Scientist: How does a binder grip a helical surface where exposed valines and leucines lie among polar and charged side chains? Our target is a tail fiber assembly protein from Pseudomonadota, possibly just one domain.

Target: MPDDFDGEPGKARYDGSQWVPYADLGAAKANNQATRDTLLVVAALRIAPLQDASDLGTATDADVATLKAWKQYRVAVSRVDLSSTDIMWPIPPA

Starting minibinder: MSEETREFMREVERIERMFREVKGGDYSEVFRAILEAAKKFLSRRNYEMMASVVEKYRNSPAAGKIASAFIENLADMAREMAQ

Here is the predicted structure of the unmutated complex.
């Protein structure tokens, strides 16, 4: 237990690699939520026109493949465990 | 490539330089530039969705990650318009 946590046991927890204070864990979770919200917006921006093309029957084969990839990405992002200390964010489609 | 697409690419490149030069974790000018580009080159709905995230999180310790993600997406969109 690092001495700089006010000297009180229980003010920190182990994240699998290092001791972190509880306040830092709360900030990490809030940061992770901000990141997830941002990536969900990015996915929404990319999906909307492709979904419109699909609905109108004018989507190309490339549009369909790209739409599927962005939807898979959005699902993966939505399922990220925000309380995890070592998040591997999904990689957006190319 | 259209002049509008060329302008979008130049603006994204300018924002990327601004992002690299941020000091002290203050991304305010980067977010302003991101939203100006979104307002000018993207749909109103796209601009509004990005603006809502910026409004909610611009003072977050995650601000750098947020800016980076938006810049990367703008860059990708600009390149796609150029092709």

Colleague: It has to bury hydrocarbon while leaving polar groups with partners or water. Binder helices 3 and 4 face a stretch running from target Asn31 to Arg46. All structures and binding effects here are computed, not measured.

Scientist: Binder Met49 touches target Val41, Ala44 and Leu45, and binder Tyr57 touches target Ala34 and hydrogen-bonds to Asp37. Binder Lys65 grazes target Thr35, while binder Phe70 covers target Thr38, Val41 and Val42. Tell me whether Met49→Ser/Tyr57→Phe/Lys65→Pro/Phe70→Leu makes binding better or worse.

Colleague: Far worse, by prediction, with no reliable pose. Proline may disrupt helix 4, but the four effects are inseparable.

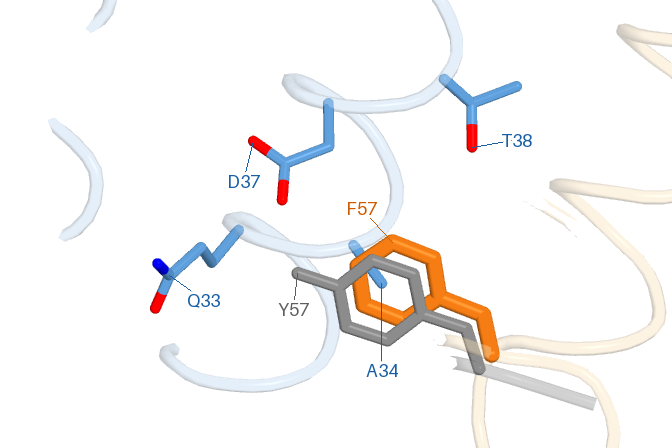
Tyr57→Phe overlaid on the earlier pose near target Gln33, Ala34, Asp37 and Thr38, with the old side chain gray, the new orange and target residues blue. In every panel, a dashed line is a polar contact in that particular model; some don't hold up in repeat predictions, and the text doesn't count them.

Scientist: Binder Pro61, in the loop, rests against target Asn31. Would Pro61→Gly outcompete the parent sequence?

Colleague: Plausibly yes, by a large predicted margin, so it carries forward. The glycine backbone hydrogen-bonds to that asparagine, perhaps helped by a freer loop, although binder Lys56 loses its salt bridge to target Asp37.

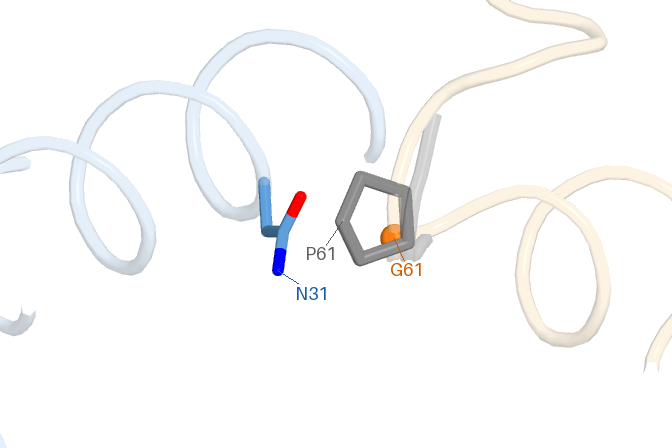
Pro61→Gly beside target Asn31.

Scientist: Binder Ile66, in helix 4, contacts target Thr38. Does Ile66→Leu help or hurt?

Colleague: It hurts predicted binding badly, leaving no dependable pose. These residues are isomers, so where the side chain branches may matter.

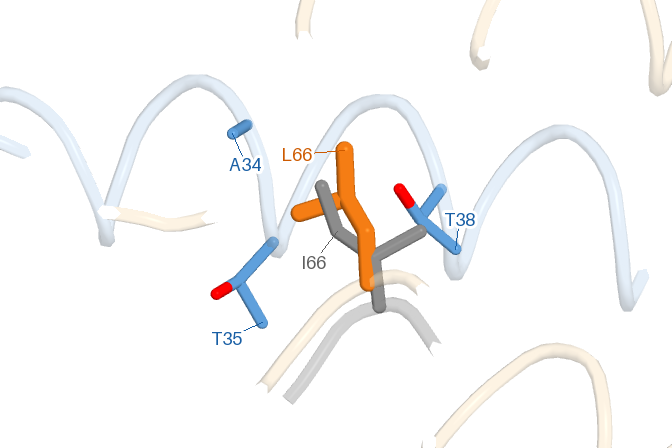
Ile66→Leu near target Ala34, Thr35 and Thr38.

Scientist: Binder Met49 spans target Val41, Ala44 and Leu45, while binder Ala69 scarcely reaches target Thr38, Leu39 and Val42. Is binding better or worse with Met49→Leu/Ala69→Ile?

Colleague: Better, as modelled, and both are kept. The leucine retains only target Leu45, while the isoleucine settles against target Thr38 and Leu39. Binder Lys56 regains its bridge and Gly61 loses its hydrogen bond. Filling space beside helix 4 may help, though neither substitution is isolated.

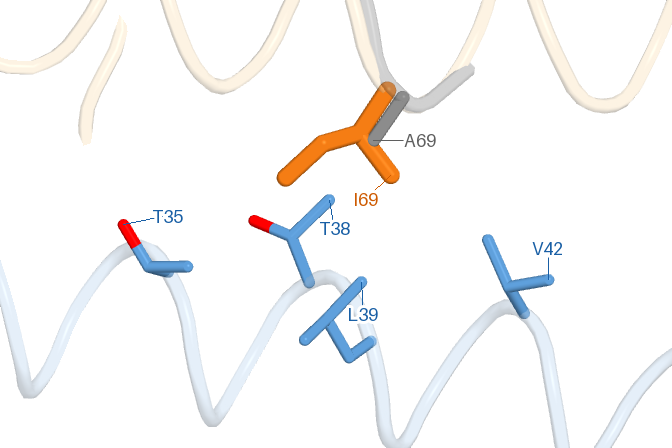
Ala69→Ile near target Thr35, Thr38, Leu39 and Val42.

Scientist: Binder Phe70 lies over target Thr38, Val41 and Val42. Would Phe70→Leu alone beat the parent sequence?

Colleague: Plausibly not; they look evenly matched in prediction, so phenylalanine stays. Leucine touches only the threonine, but a new salt bridge from binder Arg45 to target Asp52 may compensate.

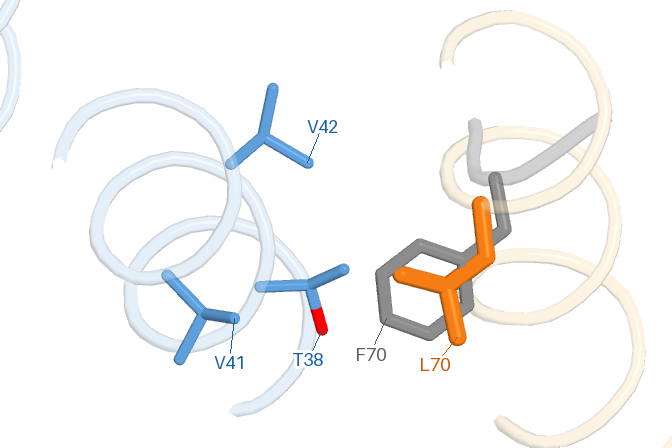
Phe70→Leu near target Thr38, Val41 and Val42.

Scientist: In binder helix 3, Glu48 has no steady contact, and Tyr57 meets target Ala34 and Asp37. Does Glu48→Arg/Tyr57→Arg help or hurt?

Colleague: It hurts, the prediction says. Binder Arg48 finds no partner, while Arg57 touches target Gln33 and Ala34 and pairs with Asp37. Binder Gly61 and Lys65 gain contacts, but Lys56 loses its bridge, so neighboring positive charges may be competing for one carboxylate.

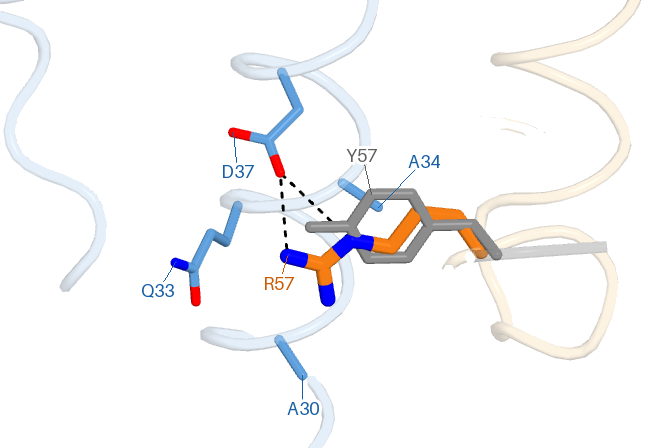
Tyr57→Arg near target Ala30, Gln33, Ala34 and Asp37.

Scientist: Binder Asp76, in helix 4, only brushes target Arg46. Is Asp76→Asn better or worse?

Colleague: Neither; computed binding is about equal, and aspartate stays. Asparagine is just as peripheral, suggesting this charge contributes little.

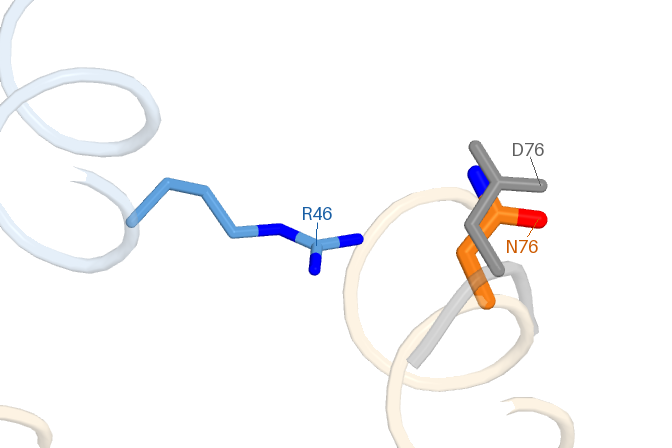
Asp76→Asn beside target Arg46.

Scientist: Binder Gly61 now hardly meets target Asn31. Would Gly61→Ser outcompete the parent sequence?

Colleague: Probably not; the prediction is a tie, so glycine remains. Serine hydrogen-bonds to the asparagine, perhaps merely replacing a bond to water.

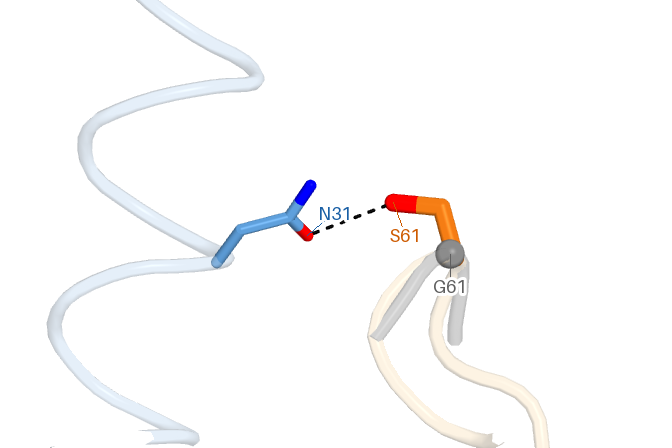
Gly61→Ser beside target Asn31.

Scientist: Binder Leu49 touches target Leu45, and binder Val53 touches target Thr38 and Val41. Binder Tyr57 and the Ala62 backbone hydrogen-bond to target Asp37 and Asn31, respectively. Does Leu49→Phe/Val53→Met/Tyr57→Phe/Ala62→Gly help or hurt?

Colleague: It hurts greatly in prediction, and no trustworthy pose emerges. Crowding along helix 3 or the missing hydroxyl could contribute, but both are guesses.

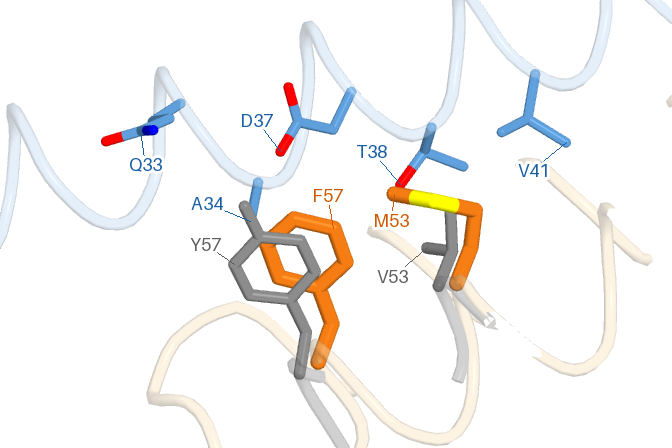
Tyr57→Phe/Val53→Met overlaid on the earlier pose near target Gln33, Ala34, Asp37, Thr38 and Val41.

Scientist: Binder Glu80, late in helix 4, forms a salt bridge with target Arg46. Tell me whether Glu80→Asp binds better or worse.

Colleague: Neither; expected binding is similar, and glutamate stays. The bridge survives, so the shorter acid apparently reaches well enough.

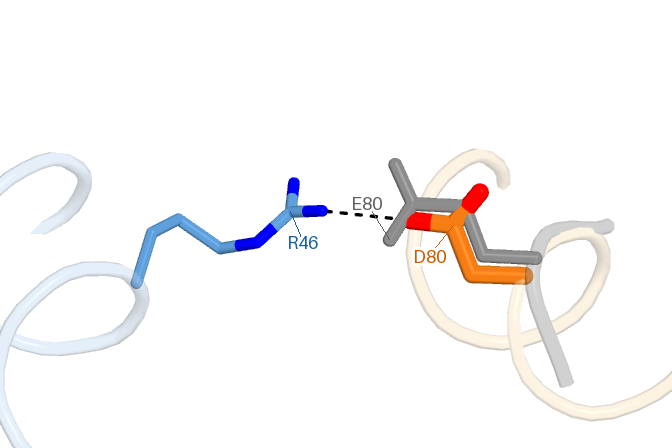
Glu80→Asp beside target Arg46.

Scientist: Binder Asn46 leans on target Leu45, and binder Phe70 on target Thr38, Val41 and Val42. Would Asn46→Tyr/Phe70→Tyr win against the parent sequence?

Colleague: No, it is predicted to lose. Binder Tyr46 adds a hydrogen bond to the target Leu45 backbone, but binder Tyr70 loses target Val41. A hydroxyl may be costly on that nonpolar patch.

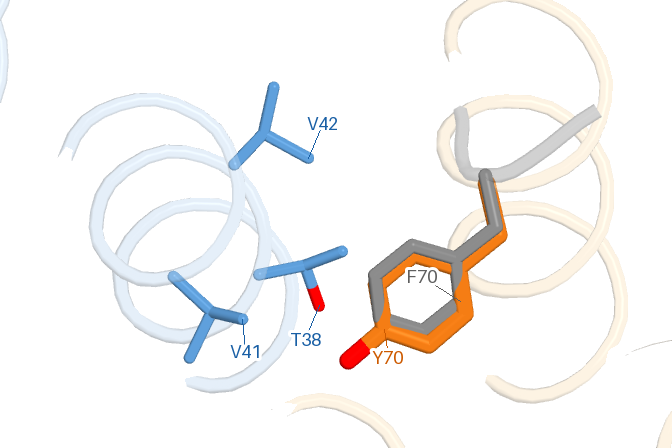
Phe70→Tyr near target Thr38, Val41 and Val42.

Scientist: Binder Val53 and Tyr57 together cover target Ala34, Asp37, Thr38 and Val41. Binder Lys65 and Met77 graze target Thr35 and Arg46, respectively. Does Val53→Ala/Tyr57→Phe/Lys65→Glu/Met77→Ile help or hurt?

Colleague: It hurts modelled binding severely. The pose changes, putting binder Phe57 on target Val42 and Leu45, and binder Ile77 on target Ala30 and Asn31. The new alanine makes scant contact and the glutamate nothing steady, so the original anchoring may be lost.

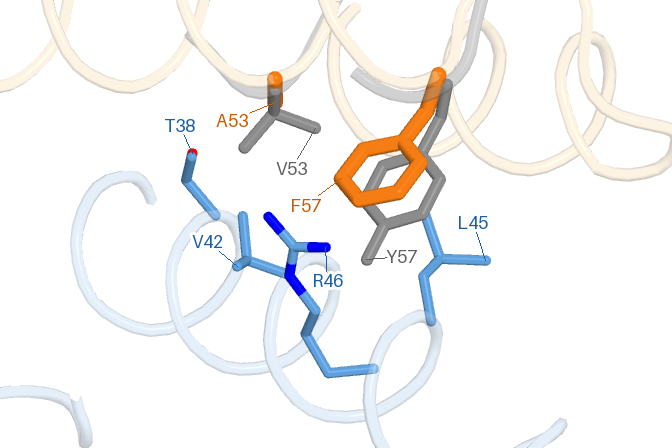
Tyr57→Phe/Val53→Ala, with the old binder overlaid on the new pose, near target Thr38, Val42, Leu45 and Arg46.

Scientist: Binder Arg45 skims target Leu45 and Ala48. Binder Leu49, Val53 and Ala62 still contact target Leu45, Thr38 with Val41, and Asn31, respectively. Is Arg45→Gln/Leu49→Met/Val53→Pro/Ala62→Val better or worse?

Colleague: Neither, by prediction, so the parent sequence stands. The glutamine grazes target Leu45 and the methionine presses against it, while the proline keeps target Val41 and the valine target Asn31. Binder Lys65 gains a contact and Lys56 loses its bridge. The contacts don't explain why a helical proline is tolerated.

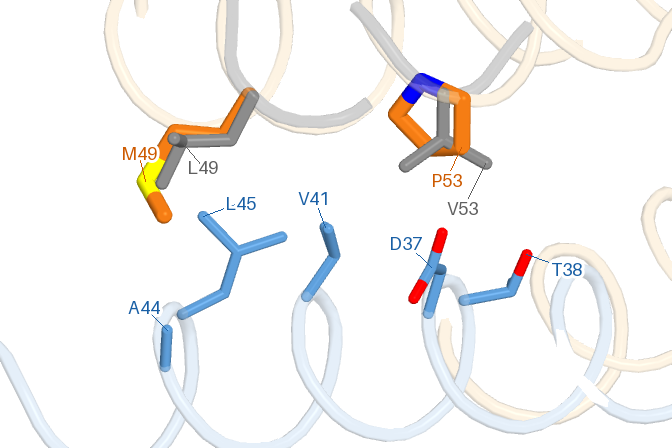
Val53→Pro/Leu49→Met near target Asp37, Thr38, Val41, Ala44 and Leu45.

Scientist: Binder Ala37, in helix 2, has no steady contact. Binder Asn46 meets target Leu45, while binder Val53 and Tyr57 cover target Ala34, Asp37, Thr38 and Val41. Would Ala37→Val/Asn46→Gln/Val53→Gln/Tyr57→Gln outcompete the parent sequence?

Colleague: Yes, it is predicted to, and all four carry forward. Binder Gln46 hydrogen-bonds to the target Leu45 backbone. Binder Gln53 lies against target Asp37, Thr38 and Val41, hydrogen-bonding to the threonine. Binder Gln57 keeps only target Ala34, and binder Val37 remains uninvolved. Binder Lys65 and Met77 gain target Thr35 and Leu45, respectively, while binder Lys56 loses its bridge. Glutamine may suit this mixed surface by offering both methylenes and an amide, but no single substitution earns the credit.

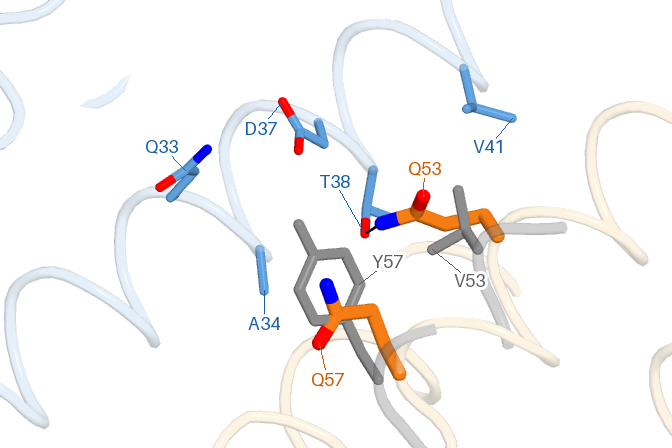
Val53→Gln/Tyr57→Gln near target Gln33, Ala34, Asp37, Thr38 and Val41.

Scientist: Binder Gln46 and Leu49 share target Leu45, the leucine also reaching target Ala44. Binder Gly61 grazes target Asn31, and binder Glu80 pairs with target Arg46. Does Gln46→Trp/Leu49→Met/Gly61→Leu/Glu80→Arg help or hurt?

Colleague: It hurts computed binding. The tryptophan touches target Leu45 and Arg46 without the hydrogen bond, the methionine keeps target Leu45, and the loop leucine stays marginal. Binder Arg80 bonds to the target Ala94 backbone but sits near target Arg46, which now pairs with binder Asp76. Repulsion between the arginines may contribute, as may lost packing on target Val41.

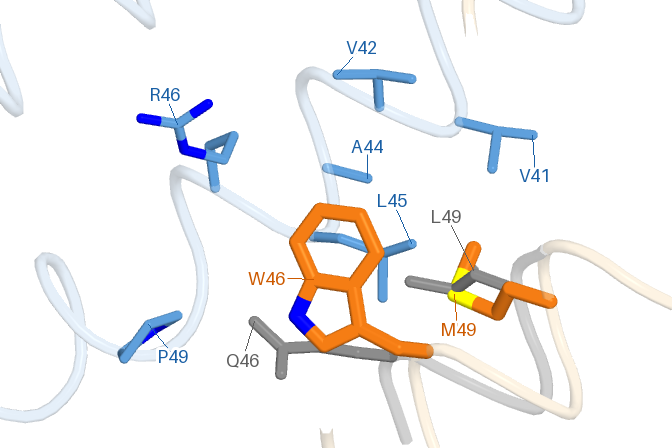
Gln46→Trp/Leu49→Met near target Val41, Ala44, Leu45 and Arg46.

Scientist: Binder Gln53 hydrogen-bonds to target Thr38, and binder Met77 spans target Leu45 and Arg46. Is Gln53→His/Met77→Phe better or worse?

Colleague: Worse, as predicted. Histidine preserves glutamine's contacts, but phenylalanine keeps only the arginine. Binder Gln57 and Ile66 lose contacts, though Ile69 gains one. Rigid rings may fit less readily than flexible chains.

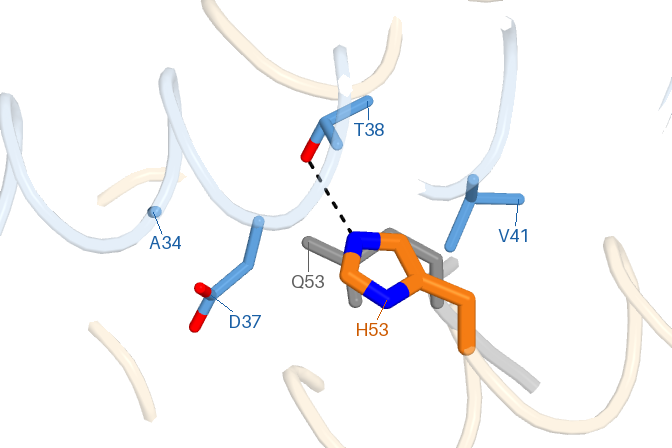
Gln53→His near target Ala34, Asp37, Thr38 and Val41.

Scientist: Binder Lys65 rests on target Thr35, and binder Met77 on target Leu45 and Arg46. Would Lys65→Leu/Met77→Leu beat the parent sequence?

Colleague: No, it is expected to lose. Binder Leu65 just skims target Asn31 and Thr35, and binder Leu77 retains only target Arg46. Leucine may lack the necessary reach.

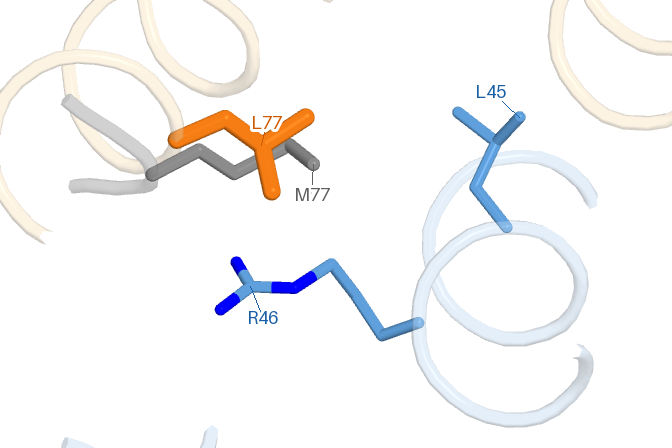
Met77→Leu near target Leu45 and Arg46.

Scientist: Binder Ile66 still sits against target Thr38. Does Ile66→Thr help or hurt?

Colleague: Neither, in prediction, so isoleucine stays. That contact becomes faint, and binder Ala62 loses its packing against target Asn31. Unlike leucine, threonine shares isoleucine's beta branching, so shape may matter more than hydrophobicity.

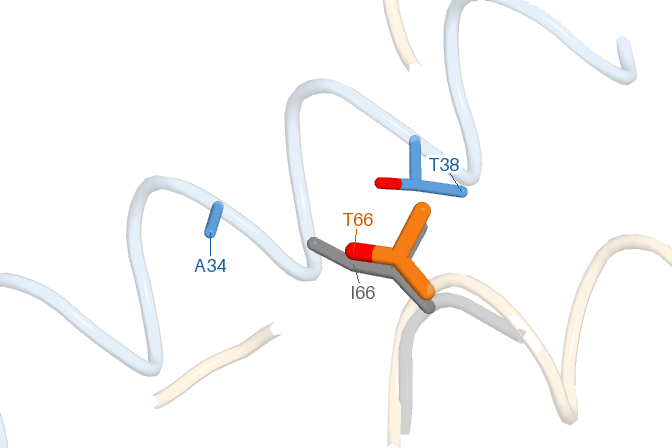
Ile66→Thr near target Ala34 and Thr38.

Scientist: Binder Leu49 covers target Ala44 and Leu45, and binder Phe70 covers target Thr38, Val41 and Val42. Is Leu49→Arg/Phe70→Tyr better or worse?

Colleague: Far worse in predicted binding, with no credible pose. Burying a charge and a hydroxyl against hydrocarbon is a plausible cause.

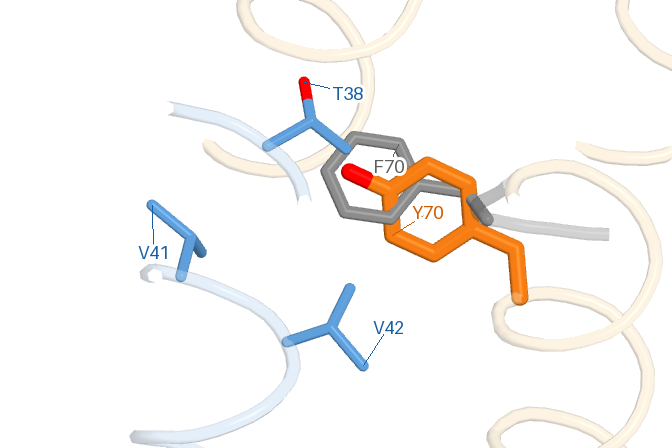
Phe70→Tyr near target Thr38, Val41 and Val42.

Scientist: Which design is best overall?

Colleague: The one carrying Ala37→Val/Asn46→Gln/Met49→Leu/Val53→Gln/Tyr57→Gln/Pro61→Gly/Ala69→Ile. Its interface is confidently modelled, and it is predicted to bind far better than the start.

Its sequence: MSEETREFMREVERIERMFREVKGGDYSEVFRAILEVAKKFLSRRQYELMASQVEKQRNSGAAGKIASIFIENLADMAREMAQ

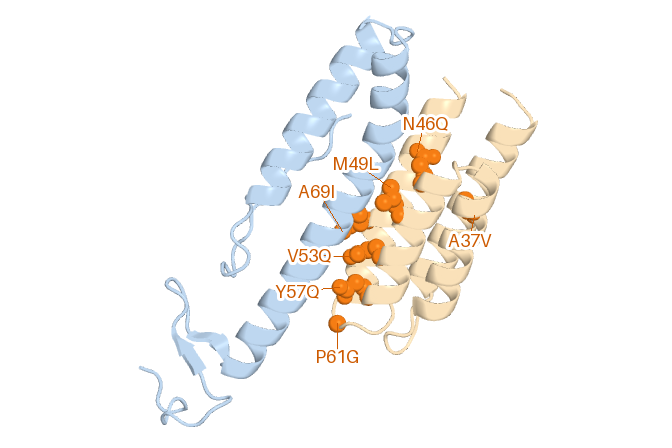
The final complex, with the target pale blue, the binder pale orange and side chains differing from the start as orange spheres.

Scientist: What does this target want from a binder?

Colleague: The predictions favor nonpolar side chains at binder positions 49, 50, 69, 70 and 77, covering the strip from target Thr38 to Leu45, with a beta-branched residue at binder 66 and glycine or serine at loop position 61. Around that core, they favor polar groups with partners: binder Gln46, Gln53 and the Ala62 backbone bond to target Leu45, Thr38 and Asn31, respectively, while binder Asn73 and an acid at 80 meet target Arg46.

They argue most directly against binder Pro61 and Leu66. On weaker evidence from combined substitutions, they also disfavor arginine at binder 49, 57 or 80, phenylalanine at 57, tyrosine at 70 and replacing the flexible methionine at 77.